# Editing a minibinder against a DUF5615 domain-containing protein

Our target was a DUF5615 domain-containing protein from Chloroflexota.

Target sequence: MSLRLYLDDCAFSHVLRRLLREAGHDVETPADVVPPLTGKTDLAHWLHAKAVGRVILTRNPKDFEALHTQDPVHSGVLAIDLDNDPTRDMHHRDVVRAIANLEATGVTIAGGFWSLNSYRW

Starting binder: MDRLERLIEEAISYLVFVAEELSESSRSALNRLFSLIAEYLFGASSDPEVRRARAERFFELAREIAEELRRGEPSEVIVKYSDELRRMIEEDRQ

A model of the two together, with the target as the first chain:
């Protein structure tokens, strides 16, 4: 199974991008866009991902949760929540596995705000 | 990456670039406009010829929207093109 993903600035990592692509996902970053969206606001990332039909992957979910609450019409938001204990934070492989676990549930990702932390199996 | 998809993303990013300079008060209207863009581009039909025609029409529309956003009152432009996108979506339905 594969998703069309858009990583926000906070989620971007060369390692995470590589692992997601190796897992078969179509991954776009703000730097891949022309003109680039690097350093732009969460609203810019939101509007872009919504319009091009990409699922947002974010490490800073609060603003995207607010946008989702206002307008649930989008391709989905995948949130990586930070733990109060940083030793419990999701590593890159955990993120990839959580996405695969979410996909395996068969849910419709579009229109949802999904905490990947809940899919750490 | 699909070449047509790349052209669509380029047009959308240009609109986002222009739209980001607008006031926060336009936020709801911008969300609605971009939702209509997505519905037009990725809605109902998977016929490649229909998708290509929609992408070509959107590319021209995006240029018009961006030009008008620079000149005019942003809220009026957003409403105008939201209404036009709704009509275009309805024209494509069976």
């Amino acid at each position: 199974m594969s998703l069309r993903l858009y990583l926000d600035d906070c989620a971007f990592s060369h390692v995470l991008r590589r692992l997601l692509r190796e897992a078969g996902h179509d991954v776009e970053t703000p730097a891949d866009v022309v003109p680039p969206l690097t350093g732009k606001t969460d609203l810019a990332h939101w509007l872009h991902a919504k319009a091009v039909g990409r699922v947002i992957l974010t490490r800073n979910p609060k603003d995207f949760e607010a946008l989702h609450t206002q307008d649930p019409v989008h391709s989905g938001v995948l949130a990586i929540d930070l733990d109060n204990d940083p030793t419990r934070d999701m590593h890159h492989r955990d993120v990839v596995r959580a996405i695969a676990n979410l996909e395996a549930t068969g849910v419709t990702i579009a229109g949802g705000f999904w905490s990947l932390n809940s899919y750490r199996w | 990456m699909d070449r047509l998809e790349r052209l669509i993303e380029e047009a959308i990013s240009y609109l986002v670039f222009v739209a980001e300079e607008l006031s926060e008060s336009s936020r709801s209207a911008l969300n609605r406009l971009f939702s209509l863009i997505a519905e037009y581009l990725f809605g109902a039909s998977s016929d490649p010829e229909v998708r290509r025609a929609r992408a070509e029409r959107f590319f021209e529309l995006a240029r018009e929207i961006a030009e008008e956003l620079r000149r005019g009152e942003p809220s009026e432009v957003i409403v105008k093109y939201s209404d036009e996108l709704r009509r275009m979506i309805e024209e494509d339905r069976q």

Every structure and every effect on binding you will meet here was predicted by computer, and none was measured in a laboratory.

## E9R

We began with E9R on the binder's first helix. Glu9 packed against the target's Val52 and formed a salt bridge with Arg54, but also sat near the negatively charged Glu28.

The design outperformed the starting binder in silico and became the baseline. Arg9 had reversed the arrangement, pairing with Glu28 while facing a like charge in Arg54. Apparently Glu28 was the more useful partner.

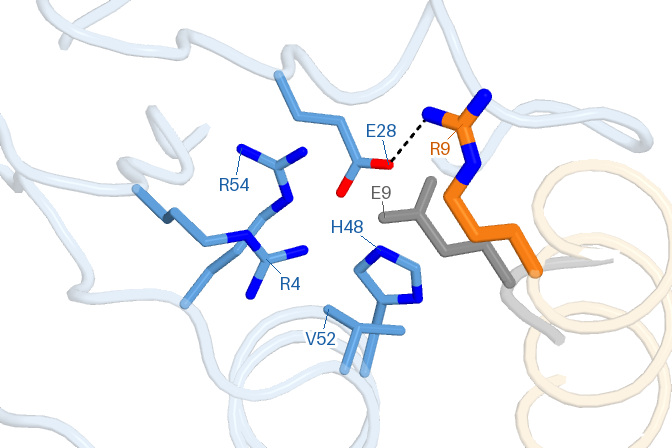
E9R near the target's Arg4, Glu28, Val52 and Arg54, with the old side chain in gray, the new one in orange and target residues in blue. These views use one predicted model apiece and draw its polar contacts as dashes; the description keeps to bonds found in a majority of the models.

## V16H + R27Y

Next came one edit on each of the binder's two contacting helices. Val16 nestled against the target's Ala44, Leu47 and His48, while Arg27 leaned on Leu43 and Gln70.

The modelled interface deteriorated sharply, and the binder could no longer be placed reliably. A larger, polar histidine may have fitted poorly into valine's snug site, though the tyrosine could also have contributed.

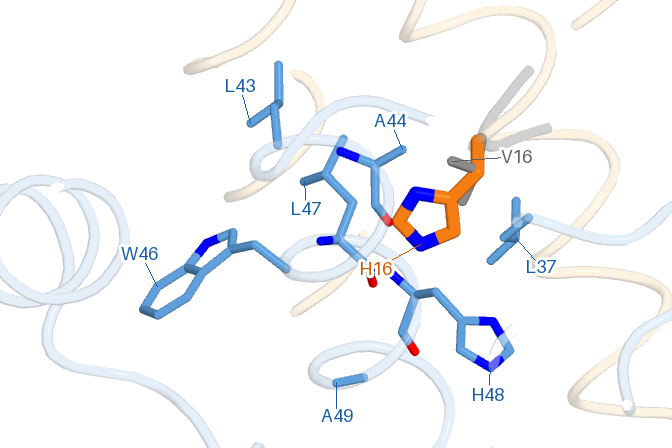
V16H, overlaid on the baseline pose, with the target's Ala44, Leu47 and His48.

## E10K + S13A

On the first helix, Glu10 rested against the target's Val34. Ser13 touched Val33 and hydrogen-bonded to the backbone of Pro35.

The predicted effect was negative. Both new side chains only grazed that target loop, although the binder's Leu30 gained contact with Leu47. Alanine has no hydroxyl to offer the backbone, so a looser hold on the loop seemed a likely cause.

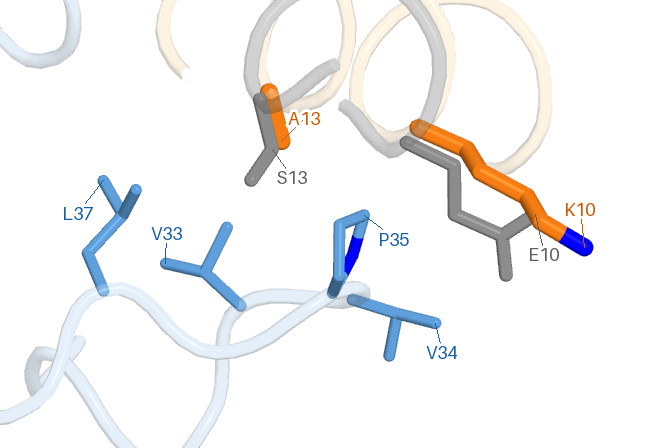
E10K + S13A beside the target's Val33, Val34 and Pro35.

## E20D + R27L

The binder's Glu20 lay against the target's Lys40 and Thr41, hydrogen-bonding to the threonine's side chain and backbone. Arg27 still touched Leu43 and Gln70.

Here the modelled interaction got stronger, and both edits entered the baseline. Asp20 kept a hydrogen bond to Thr41 and packed against it and Ala44. Leu27 met the target's Leu67 and Gln70, and the binder's Ser13 settled against Pro35. Shorter side chains may have allowed a closer fit, but we could not credit either edit alone.

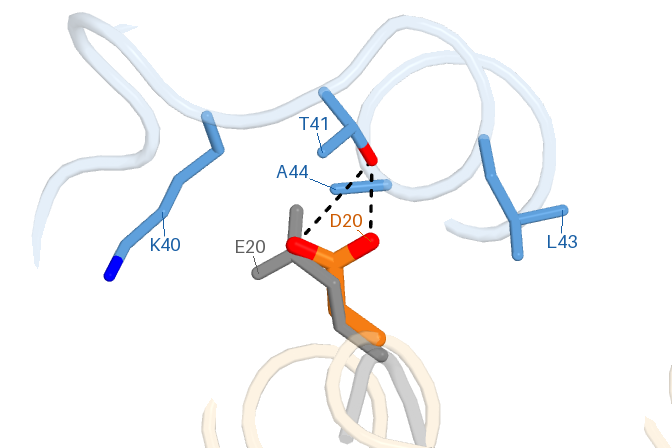
E20D with the target's Lys40, Thr41, Leu43 and Ala44.

## S13D + I37A

Ser13 was now both packed against and hydrogen-bonded to the target's Pro35. Ile37, on the binder's second helix, merely brushed Ala51.

This design underperformed badly in silico, with no dependable binding arrangement. Aspartate normally cannot donate a hydrogen bond to a backbone carbonyl as serine can. Trimming Ile37 might also have weakened the binder's own packing.

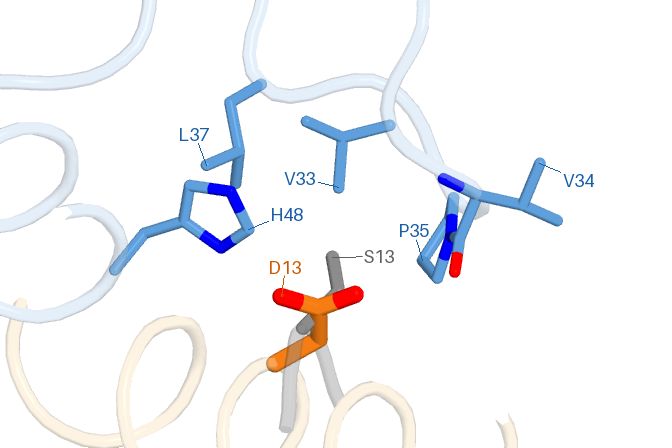
S13D beside the target's Val33, Val34, Pro35 and Leu37.

## E10K + L27F

E10K returned with a different companion. The binder's Glu10 touched the target's Val34, and Leu27 sat against Leu67 and Gln70.

The pair was expected to hurt binding. Lys10 again hardly reached the loop, and Phe27 left leucine's partners for the target's Leu43. Two setbacks involving E10K cast suspicion on the lysine, but it was never tested alone.

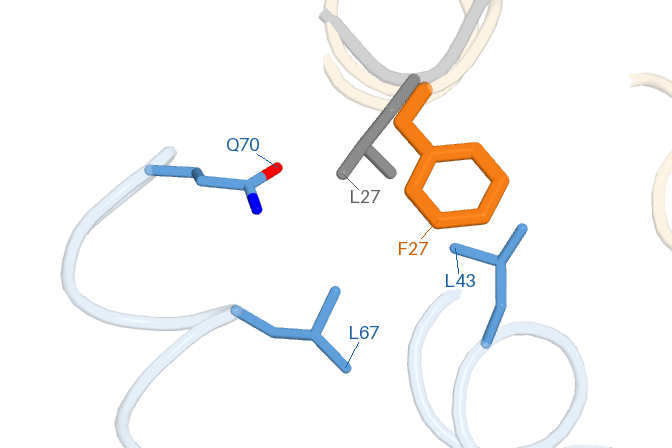
L27F among the target's Leu43, Leu67 and Gln70.

## L30R

Now consider Leu30 on the binder's second helix, which made a hydrophobic contact with the target's Leu47.

With arginine there, the modelled interaction got much weaker and no convincing complex emerged. This was a lone edit, so the responsibility was clear. It probably forced a long, charged side chain onto a greasy surface.

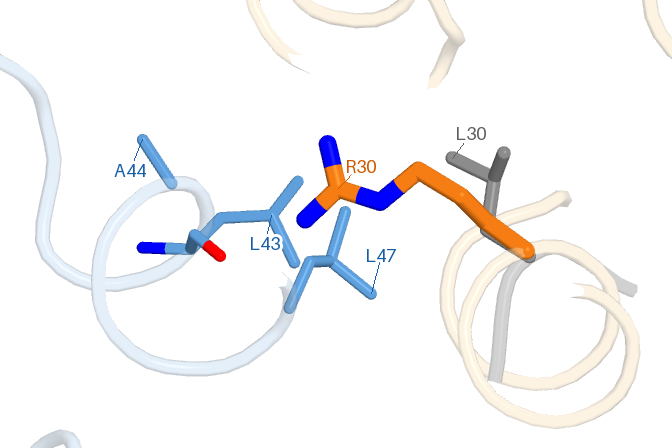
L30R, overlaid on the baseline pose, near the target's Leu43, Ala44 and Leu47.

## N31Q + S35E

Along the same helix, Asn31 hydrogen-bonded to the target's Trp46 and packed against Lys50 and Asp71. Ser35 hydrogen-bonded to Lys50.

The predicted effect was strongly negative, leaving the binder's position uncertain. Both replacements were polar but longer, so they may have overshot their partners. Glu35 might also have been repelled by the target's Asp71.

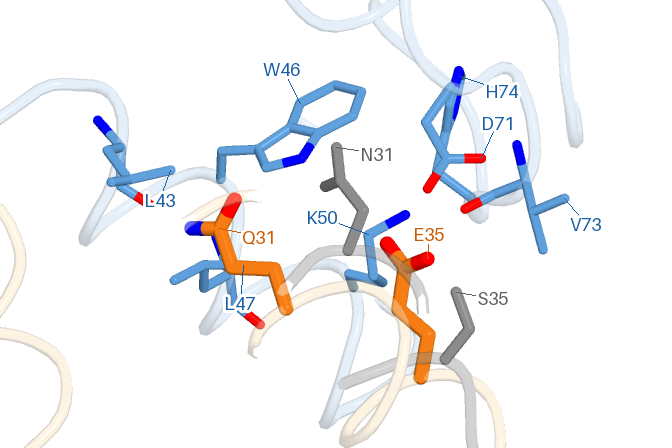
N31Q + S35E, overlaid on the baseline pose, with the target's Trp46, Lys50 and Asp71.

## I12V + V16I

Here two branched residues on the first helix traded identities. Ile12 covered the target's Ala51 and Val52, and Val16 contacted Ala44, Leu47 and His48.

The design fell far below the baseline in silico, although both positions kept their partners. Elsewhere, the binder's Glu5 gained salt bridges to Arg4 and Arg54, and Leu27 reached Leu43. But Glu10, Ser13 and Phe17 lost packing against the target's Val34, Pro35 and Pro36, respectively. Perhaps moving one methyl group had tilted the helix away from that loop.

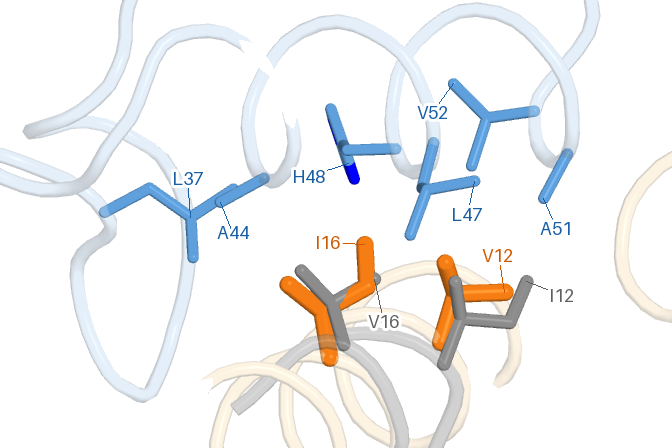
I12V + V16I against the target's Ala44, Leu47, His48, Ala51 and Val52.

## A38E

Ala38, on the binder's second helix, sat directly against the target's Ala51.

Glutamate was expected to hurt greatly, and the prediction gave no trustworthy placement. Where two alanines meet, there is probably little room for a bigger side chain and little water to accommodate a charge.

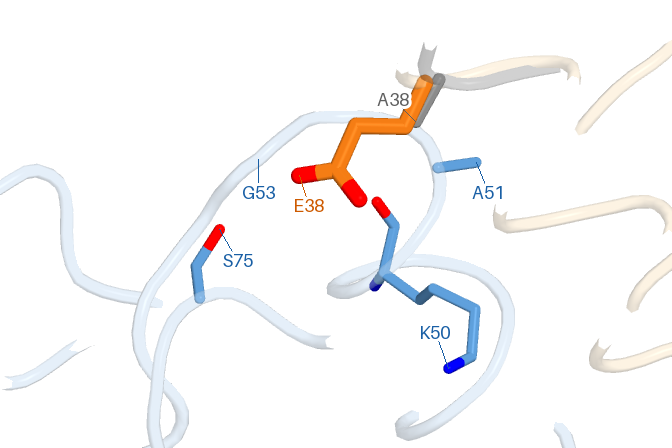
A38E, overlaid on the baseline pose, near the target's Lys50 and Ala51.

## S28Y + N31K

The binder's Ser28 had no consistent partner on the target, whereas Asn31 held its hydrogen bond to Trp46 beside Lys50 and Asp71.

The modelled interface deteriorated severely and lost any well-defined arrangement. Lysine could not reproduce asparagine's short amide and may have been repelled by the target's Lys50. The bulky tyrosine's contribution remained unknown.

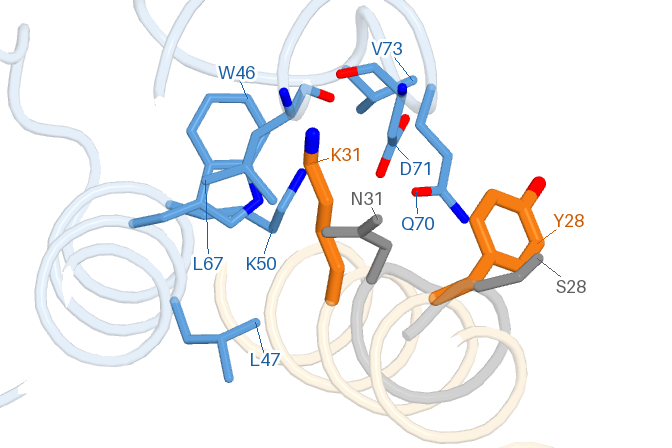
S28Y + N31K, overlaid on the baseline pose, with the target's Trp46, Lys50, Gln70 and Asp71.

## I12Q + A38K

These edits approached one patch from both binder helices. Ile12 packed against the target's Ala51 and Val52, and Ala38 against Ala51.

The result was a much weaker modelled interaction, without a credible docking position. Either edit could have been responsible, since each put a long polar group where nonpolar surfaces had met.

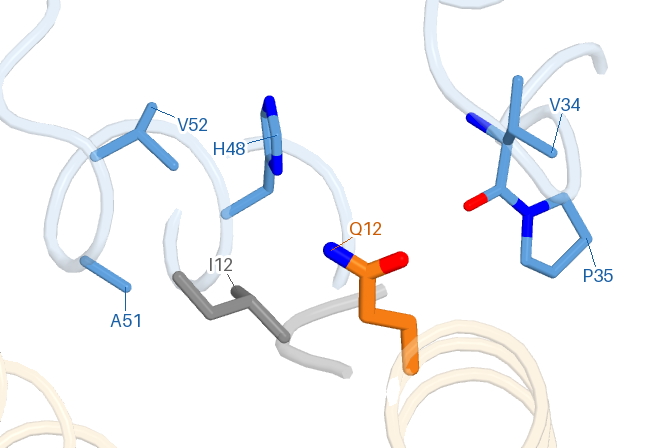
I12Q near the target's His48, Ala51 and Val52.

## F17L

Back on the first helix, Phe17 spread its ring across the target's Pro35, Pro36, Leu37 and Lys40.

The modelled interface improved, and F17L joined the baseline. Leucine kept those partners except Pro36, and the binder's Val16 now reached Leu37. Meanwhile Ile12 lost contact with the target's Ala51, Leu27 with Gln70, and Ser35 lost its hydrogen bond to Lys50. The smaller side chain may have seated better against the loop, though the contacts alone did not explain the gain.

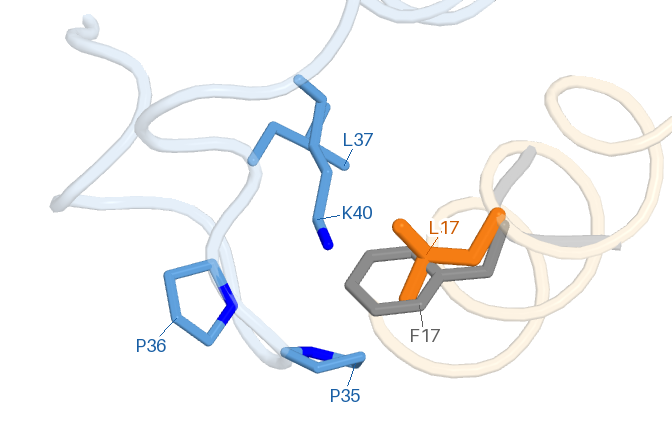
F17L against the target's Pro35, Pro36, Leu37 and Lys40.

## Y14K + F34L

Two more binder aromatics changed next. Tyr14 only skimmed the target's Pro35, while Phe34 rested on Leu47.

This time the predicted effect was heavily negative. Lys14 found no steady partner, and Leu34 touched Leu47 and Ala51. The binder regained some contacts, including Arg9's salt bridge to Glu28, but Ser13 lost its hydrogen bond to Pro35 and Asp20 its packing on Thr41. Those shifts hardly accounted for so large a drop; the rings may also have supported the binder's fold.

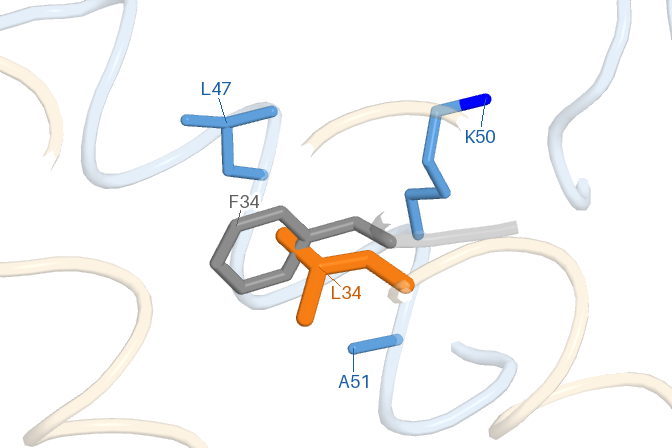
F34L with the target's Leu47, Lys50 and Ala51.

## N31L

This design changed only the binder's Asn31, still hydrogen-bonded to the target's Trp46 and lying against Lys50 and Asp71.

It underperformed the baseline by a wide margin in silico, and no reliable complex formed. Leucine is close to asparagine in size, but its side chain cannot hydrogen-bond. Taken with the glutamine and lysine designs, this suggested that the site needed both polarity and short reach.

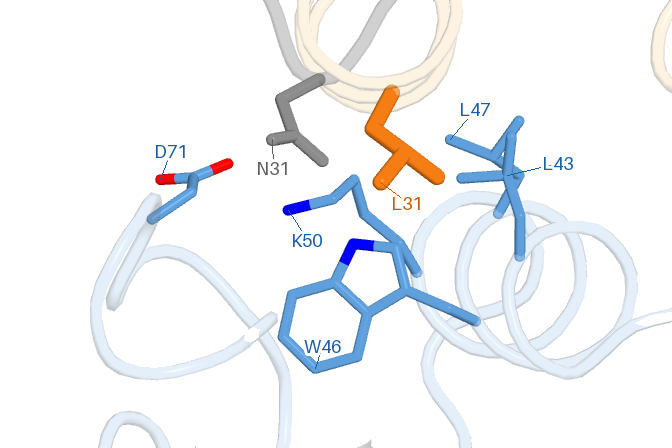
N31L, overlaid on the baseline pose, near the target's Trp46, Lys50 and Asp71.

## D20S + F42Q

The binder's Asp20 hydrogen-bonded to the target's Thr41 and packed against it and Ala44. Phe42 had only glancing contact with Ala51 and Val52.

Together, the edits were expected to help, and this became the baseline. Ser20 tucked against Leu43 and Ala44, Gln42 made no lasting target contact, and Leu27 recovered its contact with Gln70. The bond to Thr41 was evidently dispensable. A small, uncharged residue may have fitted better at position 20, although removing the ring at 42 could also have mattered.

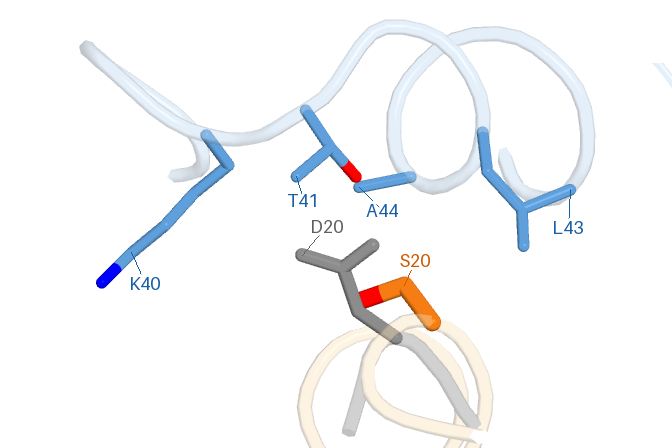
D20S with the target's Thr41, Leu43 and Ala44.

## L30F + L41E

On the binder's second helix, Leu30 packed against the target's Leu47, and Leu41 lightly touched Ala51.

The modelled interaction got far weaker. Phe30 still met Leu47, and Glu41 had no regular partner, so the contacts explained little. The ring may have crowded the interface, or glutamate may have disturbed the binder's hydrophobic packing.

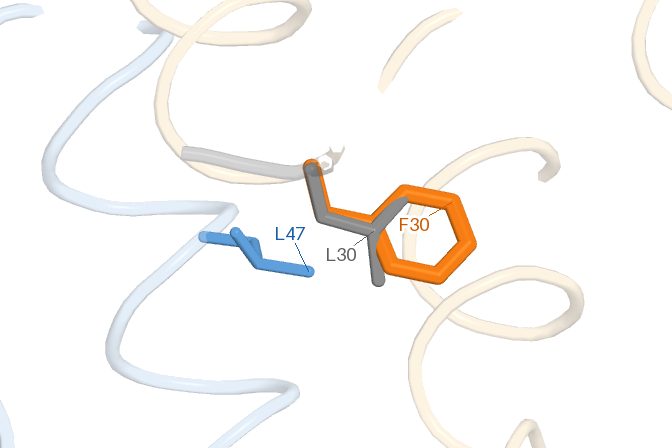
L30F beside the target's Leu47.

## What this target wants from a binder

The best design overall came from D20S + F42Q and carried E9R + F17L + E20S + R27L + F42Q relative to the start. It far outperformed the starting binder in silico, with a confidently predicted interface.

Final binder: MDRLERLIREAISYLVLVASELSESSLSALNRLFSLIAEYLQGASSDPEVRRARAERFFELAREIAEELRRGEPSEVIVKYSDELRRMIEEDRQ

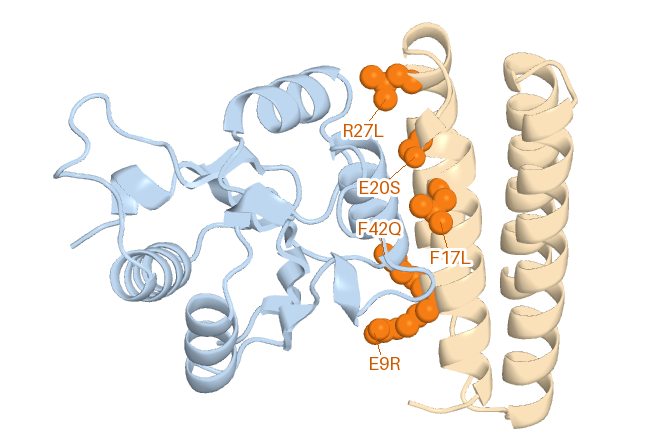
The whole final complex, with the target in pale blue, the binder in pale orange and side chains that differ from the start as orange spheres.

So what should you take away? The predictions favored a close, nonpolar fit along the target helix running from Leu43 to Val52. The binder supplied it with Ile12 on Val52, Val16 among Ala44, Leu47 and His48, Leu30 and Phe34 on Leu47, and little Ala38 against Ala51.

At the target's neighboring loop, they favored leucine over phenylalanine at binder position 17. The best design also retained Glu10 against Val34 and Ser13 hydrogen-bonded to Pro35's backbone. Elsewhere, the predictions preferred asparagine at binder position 31, bonded to the target's Trp46, and arginine at 9, near Glu28. A small serine at 20 and a leucine at 27, facing the target's Leu67 and Gln70, also fared well, though each arrived with another edit.

The clearest things to avoid were long, charged side chains at binder positions 30 and 38 and a hydrophobic replacement for Asn31. Paired edits also cautioned against resizing positions 12 and 16 or giving up Ser13's hydroxyl. In these predictions, keeping the right chemistry was not enough unless the side chain also had the right shape.